# Mutating a minibinder against a Bacillales glyoxalase-domain protein

The target is a glyoxalase/fosfomycin resistance/dioxygenase domain-containing protein from Bacillales.

Target sequence: MSKFNLNTRVASIFIHVQDMDRAVHWYAELFGVPITTQSFEKIYSMKFDNLILLFDAHGSDTFHPSERPLFDIPTDNIDQVVTLLNEKNIDIIGEVERFEDISFLTIKDSEGNLFMVVQE

Starting minibinder, the first template: GESSVAREAIRALREAYESQGGELSDEEWVSVVREAAEKAEEFSVEELREALKLAYRILHYANFFIPPLSASAQEIRSGIRSLREALEEKERQ

The two are predicted to dock like this:
């Protein structure tokens, strides 16, 4: 008897934003991703290696940034991340945490949303 | 003895970490790290390294359940700082 389950692959995650133009430029610069020529209306899709970050500006009059990280980004070199953030004047929330088998930091994006960068 | 105190504290940290974080209250996260930190001077270098590995894993998970700038998150960081200071002092000797 065959068994049906949902797929275990996430196609996109939604990132709510206040200002689409500001958010798309902020992410594109930080991640080195080209900005497409499509309009910056209420939805913008930015392709990452394994999924789409989908920016959503609907309901910007009721926007409230997340107080908790929305996702994480792996890195092989947390110190190079810190250097990059300093060069771009991007603040880290709290401190960079560094230890033997895990290091991590939390970034606030242009809209006030949070995500982590983790080295394992 | 001292090894019993460290062993119990490390067991508590490990149990908290292995719970995958979802079943513990903010106060329970704080308590397990704070209690280990309070006993840090009684730990060997190896015990401090193990406690720190677990405490940083706990902080990493807690950042998804406890806002990073909240009082609870800051208390966890304070406990980690105490453990780090104890390790650095023992390694200097």
């Amino acid at each position: 008897m065959s068994k049906f389950n949902l797929n275990t692959r996430v196609a996109s995650i939604f990132i709510h934003v206040q200002d689409m133009d500001r958010a798309v430029h902020w992410y594109a610069e930080l991640f080195g991703v080209p900005i497409t020529t499509q309009s910056f209306e209420k939805i913008y899709s930015m392709k990452f290696d394994n999924l789409i970050l989908l920016f959503d500006a609907h309901g910007s009059d009721t926007f409230h940034p997340s107080e908790r990280p929305l996702f994480d980004i792996p890195t092989d070199n947390i110190d190079q991340v810190v250097t990059l953030l300093n060069e771009k004047n991007i603040d880290i929330i709290g401190e960079v945490e560094r230890f033997e088998d895990i290091s991590f930091l939390t970034i606030k994006d242009s809209e006030g949303n949070l995500f982590m960068v983790v080295q394992e | 003895g001292e090894s019993s105190v460290a062993r119990e504290a490390i067991r508590a940290l490990r149990e908290a970490y292995e719970s995958q974080g979802g079943e513990l209250s903010d106060e329970e996260w704080v308590s397990v790290v704070r209690e280990a930190a309070e006993k840090a001077e009684e730990f060997s270098v190896e015990e401090l390294r193990e406690a720190l590995k677990l405490a940083y894993r706990i902080l990493h998970y807690a950042n998804f359940f406890i806002p990073p700038l909240s009082a609870s998150a800051q208390e966890i960081r304070s406990g980690i700082r105490s453990l780090r200071e104890a390790l650095e002092e023992k390694e200097r000797q």

All structures and binding effects here are computed, not measured.

## Arg57 to Met

Binder Arg57, in helix 3, forms salt bridges with target Asp101 and Glu120, hydrogen-bonds to the Asp101 backbone and rests against Ile102. Arg57 to Met is expected to weaken binding greatly, and the variant has no reliable docked structure. Methionine keeps a long side chain but lacks the charge and hydrogen-bond donors this acidic patch probably needs.

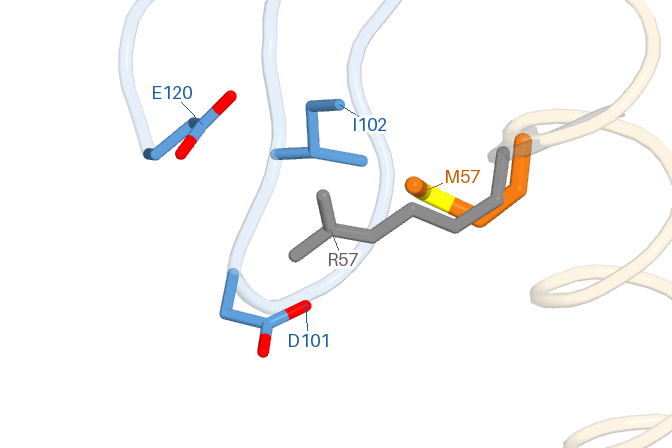
Arg57 to Met near target Asp101, Ile102 and Glu120, with the old side chain gray, the new one orange and target residues blue. Dashes in these pictures mark polar contacts in a single prediction; the text follows the consensus of the predictions, so the two can differ.

## Arg49 to Met and Pro67 to Asn

Binder Arg49 makes a salt bridge with target Glu100, while Pro67, in the loop after helix 3, only grazes target Glu67 and Arg68. Following these mutations, the binder is predicted to bind much more weakly. Its placement becomes uncertain; the lost charge pair or a looser loop could be responsible.

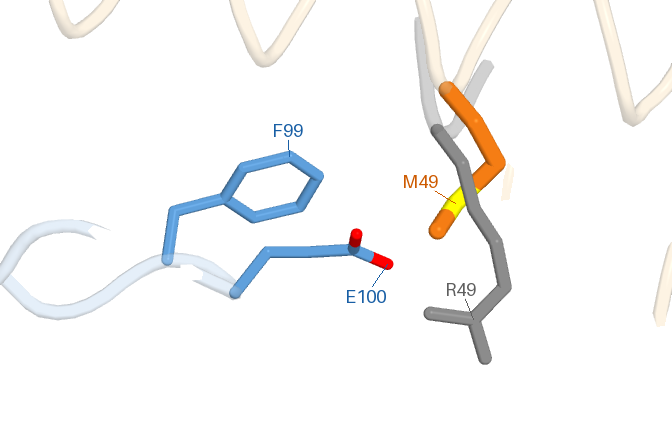
Arg49 to Met near target Phe99 and Glu100.

## Tyr56 to Asp and Asn63 to Asp

Binder Tyr56 lies against target Glu97, Phe99 and Phe104, and Asn63 touches target Met116. With both aspartates in place, predicted binding is sharply reduced. No dependable complex emerges, plausibly because the pair removes an aromatic ring and brings negative charge to a hydrophobic surface edged with acids.

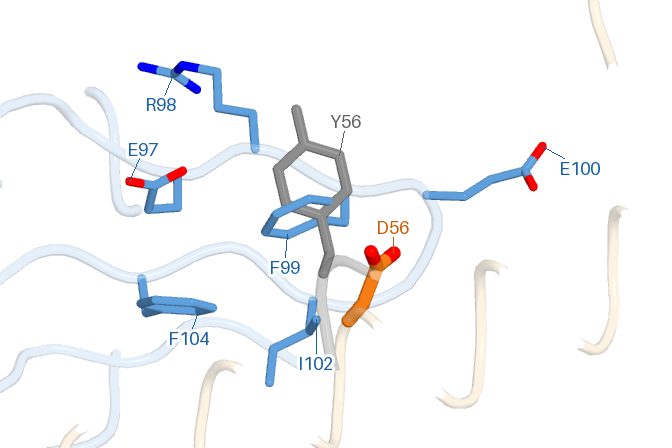
Tyr56 to Asp near target Glu97, Phe99 and Phe104.

## Leu59 to Tyr and Phe64 to Tyr

Binder Leu59 contacts target Glu97 and Phe104, and Phe64 contacts target Pro69 and Met116. Judged against the template, these tyrosines confer greatly diminished binding in the prediction. The docking is unresolved. Either larger side chain might crowd the interface.

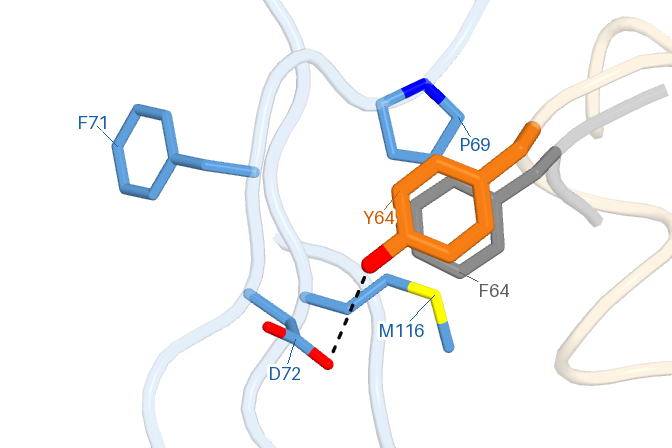
Phe64 to Tyr near target Pro69, Asp72 and Met116.

## Lys53 to His and Arg57 to Phe

Binder Lys53 pairs with target Glu100 and touches Phe99 and Asp101, while Arg57 pairs with target Asp101 and Glu120. Here, computed binding goes down steeply, leaving no trustworthy arrangement. Both positive charges are gone, which fits the earlier suggestion that this acidic region wants basic partners.

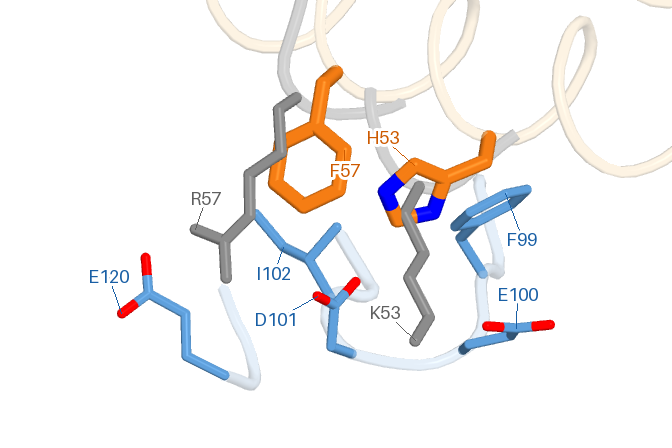
Lys53 to His and Arg57 to Phe near target Glu100, Asp101 and Glu120.

## Arg49 to Tyr and Leu69 to Met

Binder Arg49 pairs with target Glu100, and the loop residue Leu69 leans on target Ile93. If the binder takes these mutations, it is expected to bind less strongly. It cannot be placed with confidence. Methionine is still hydrophobic, so the lost salt bridge is the likelier cause, though this variant cannot separate them.

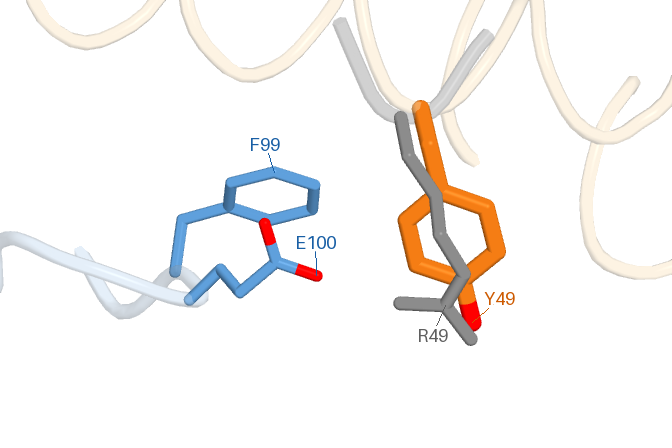
Arg49 to Tyr near target Phe99 and Glu100.

## Asn63 to Leu and Phe64 to His

Binder Asn63 and Phe64 both touch target Met116, and Phe64 also meets target Pro69. The pair is expected to improve binding, and this variant becomes the template.

Leu63 contacts target Phe104 as well as Met116. His64 gives up Pro69, keeps Met116 and hydrogen-bonds to target Asp72. Elsewhere, binder His60 also bonds to Asp72, while binder Leu87 leaves target Phe99. Better hydrophobic packing and a polar partner for Asp72 may both help, but neither mutation can be credited alone.

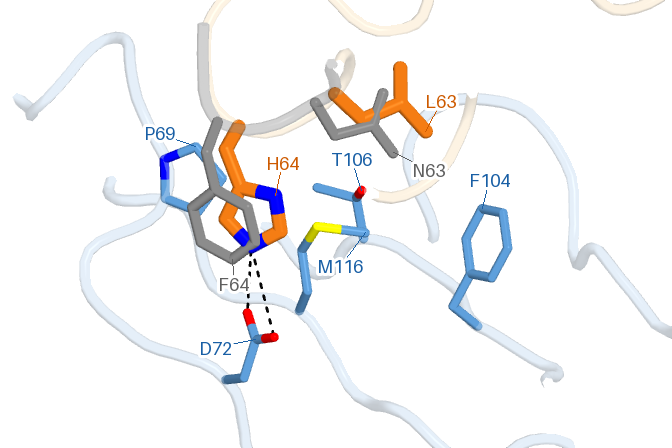
Asn63 to Leu and Phe64 to His near target Asp72, Phe104 and Met116.

## Tyr61 to Ile and Ser72 to Pro

Neither binder Tyr61, in helix 3, nor binder Ser72, early in helix 4, keeps a lasting contact with the target. Following these mutations, the modelled binder binds more strongly, and both carry forward into the template. The new residues also stay clear of the target, so contacts do not explain the gain. Proline might steady the start of its helix, but that is conjecture.

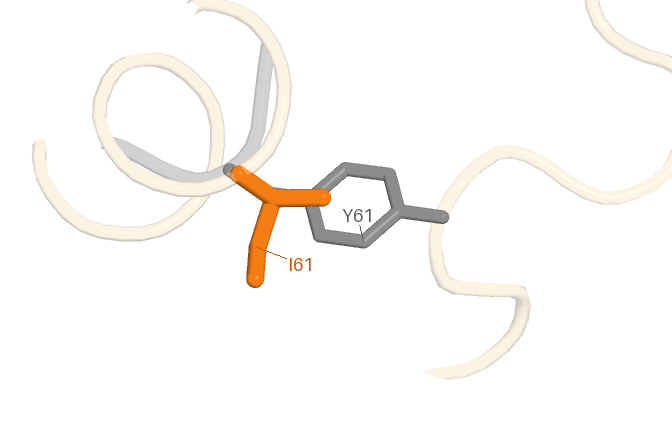
Tyr61 to Ile, with no target residue near enough to draw.

## Arg49 to Tyr

Binder Arg49 still forms its salt bridge with target Glu100. With tyrosine as the only mutation, predicted binding is severely reduced, and no reliable complex is found. This isolates position 49. Every variant that removes its arginine loses ground, suggesting that the charge pair matters.

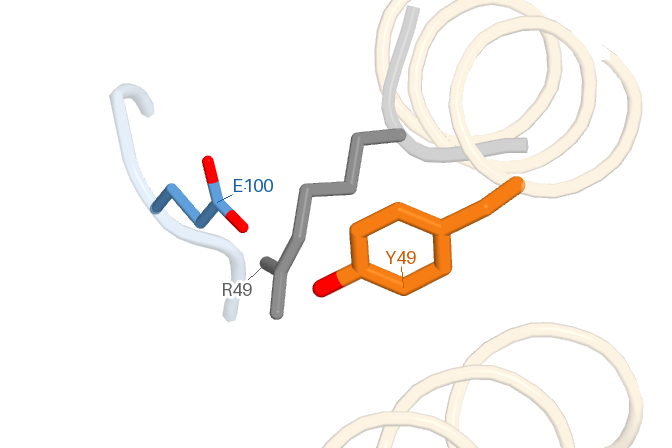
Arg49 to Tyr near target Glu100, with the variant laid onto the earlier design's pose.

## Tyr56 to Trp

Binder Tyr56 sits among target Glu97, Phe99 and Phe104. Judged against the template, tryptophan confers far weaker predicted binding. The binder's position is left in doubt. Aromatic character is evidently not enough: considering the earlier aspartate too, this site probably needs a ring of about tyrosine's size and shape.

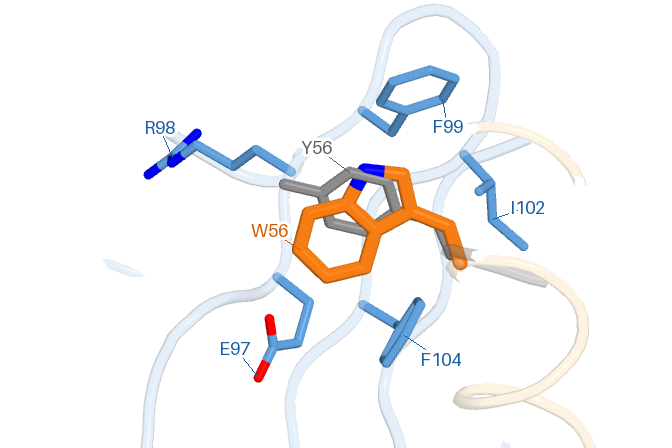
Tyr56 to Trp near target Glu97, Phe99 and Phe104.

## Leu59 to Ile and Pro68 to Ile

Binder Leu59 touches target Glu97 and Phe104, and binder Pro68 rests on target Ile93 and Leu114. For this pair, computed binding goes down sharply, with no convincing docked structure. Isoleucine branches close to the backbone and may fit the helix poorly, or losing proline may relax the loop.

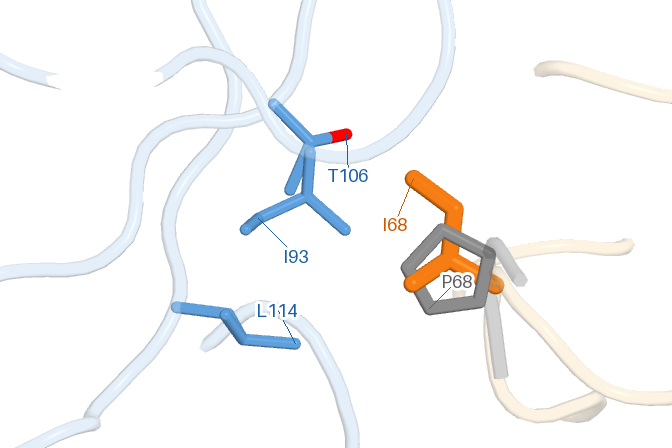
Pro68 to Ile near target Ile93, Thr106 and Leu114.

## His60 to Trp

Binder His60 hydrogen-bonds to target Asp72 and lies over Ile102, Phe104, Met116 and Val118. If the binder takes tryptophan here, it is expected to bind more strongly, so this variant is the new template.

Trp60 keeps those hydrophobic neighbours and presses against Asp72 without the hydrogen bond. Its broader ring probably covers this nonpolar strand surface more fully, while binder His64 still supplies Asp72 with a polar partner.

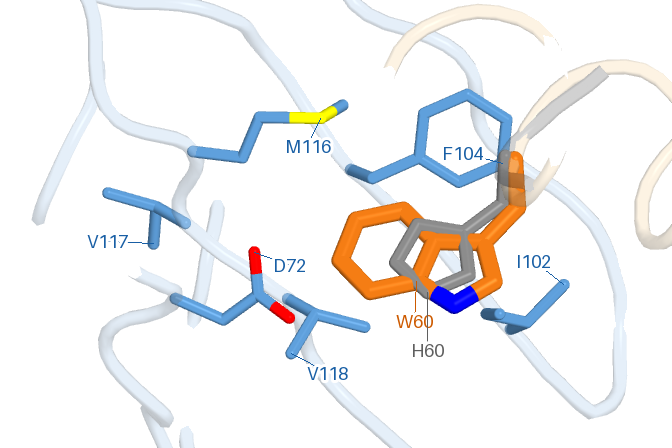
His60 to Trp near target Asp72, Ile102, Phe104, Met116 and Val118.

## Leu69 to Glu

Binder Leu69 lies against target Ile93. Leu69 to Glu is expected to weaken binding, and the template stays. Glu69 still reaches Ile93, and binder Pro68 gains a contact with target Thr106. A carboxylate is likely a poor neighbour for isoleucine, since it sheds water without finding an opposite charge.

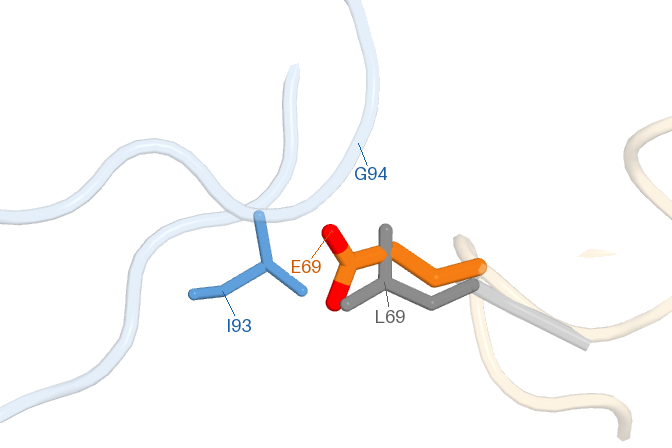
Leu69 to Glu near target Ile93 and Gly94.

## Glu50 to Gln and Leu69 to Glu

Binder Glu50 has no persistent target contact, and Leu69 touches target Ile93. Following these mutations, the modelled binder binds more weakly. Gln50 stays off the target, Glu69 meets Ile93, and binder Pro68 again picks up target Thr106. Neutralizing position 50 does not rescue the glutamate at 69.

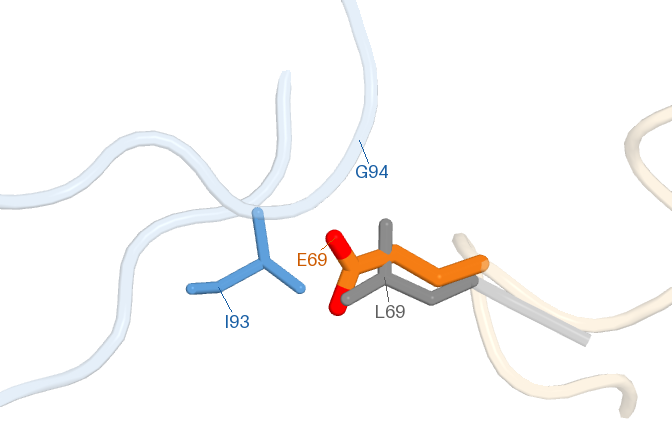
Leu69 to Glu near target Ile93 and Gly94.

## Trp60 to Arg

Binder Trp60 covers target Asp72, Ile102, Phe104, Met116 and Val118. With arginine there, predicted binding is greatly reduced.

Arg60 forms salt bridges with target Asp72 and Glu120 and keeps Phe104 and Val118, but loses Ile102 and Met116. Binder Arg57 also loses its links to target Glu120 and the Asp101 backbone. The new salt bridges apparently cannot repay the lost packing, and the arginines may compete for Glu120.

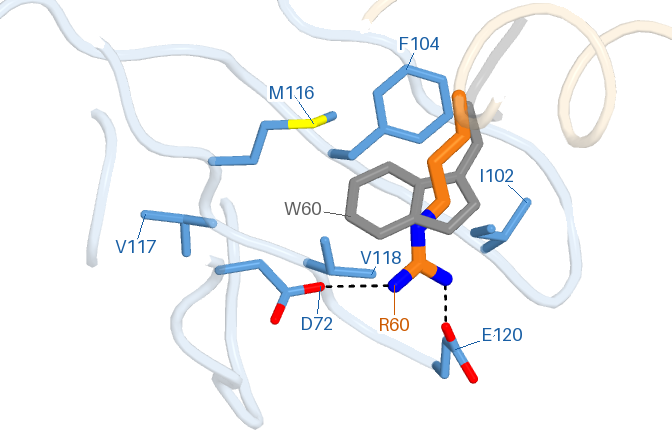
Trp60 to Arg near target Asp72, Phe104, Val118 and Glu120.

## His64 to Leu and Phe65 to Tyr

Binder His64 hydrogen-bonds to target Asp72 and touches Met116, while Phe65 only brushes target Arg68. Judged against the template, these mutations confer much weaker predicted binding.

Leu64 loses both partners, making a backbone hydrogen bond to Arg68 instead, and Tyr65 remains peripheral. Binder Trp60 slips off target Asp72 and Val118, and binder Arg57 loses its bond to the Asp101 backbone. His64 may help hold the helix in position, though Tyr65 could share the blame.

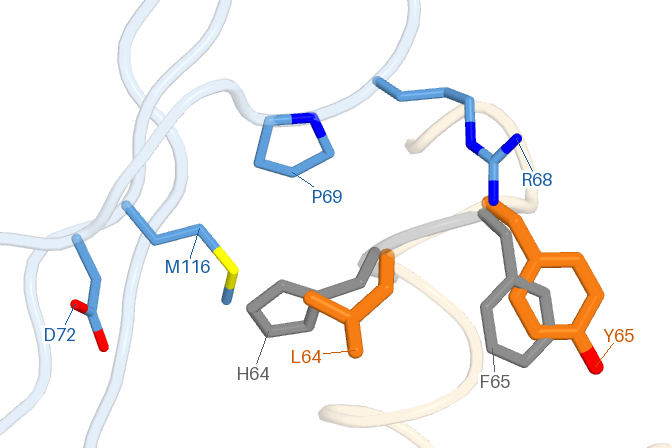
His64 to Leu and Phe65 to Tyr near target Arg68, Asp72 and Met116.

## What this target wants from a binder

The best design carries His60 to Trp, Tyr61 to Ile, Asn63 to Leu, Phe64 to His and Ser72 to Pro. It is predicted to bind far better than the start, with a confidently modelled interface.

Final sequence: GESSVAREAIRALREAYESQGGELSDEEWVSVVREAAEKAEEFSVEELREALKLAYRILWIALHFIPPLSAPAQEIRSGIRSLREALEEKERQ

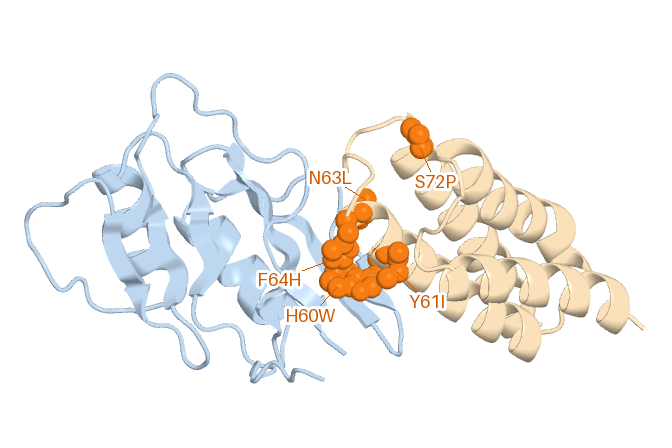
The final complex, with the target pale blue, the binder pale orange and side chains that differ from the start as orange spheres.

The predictions favor a helix 3 that lays hydrophobic side chains across the target's strands. Binder Trp60 covers target Ile102, Phe104, Met116 and Val118, flanked by leucines at 59 and 63, while binder Tyr56 fits between target Phe99 and Phe104. In the binder's loop, nonpolar Pro68 and Leu69 suit target Ile93.

Around that core, they favor partners for the target's acids: binder Arg49 and Lys53 for Glu100, Arg57 for Asp101 and Glu120, and His64 for Asp72. The preferences at 53, 59, 63, 64 and 68 rest only on paired mutations. Binder Leu52, Arg77 and Arg84 also contact the target but are untested.

The predictions argue against removing the binder's arginines at 49 or 57, enlarging Tyr56 to tryptophan, or putting charge on hydrophobic surface, as with Arg60 or Glu69, even when new contacts appear.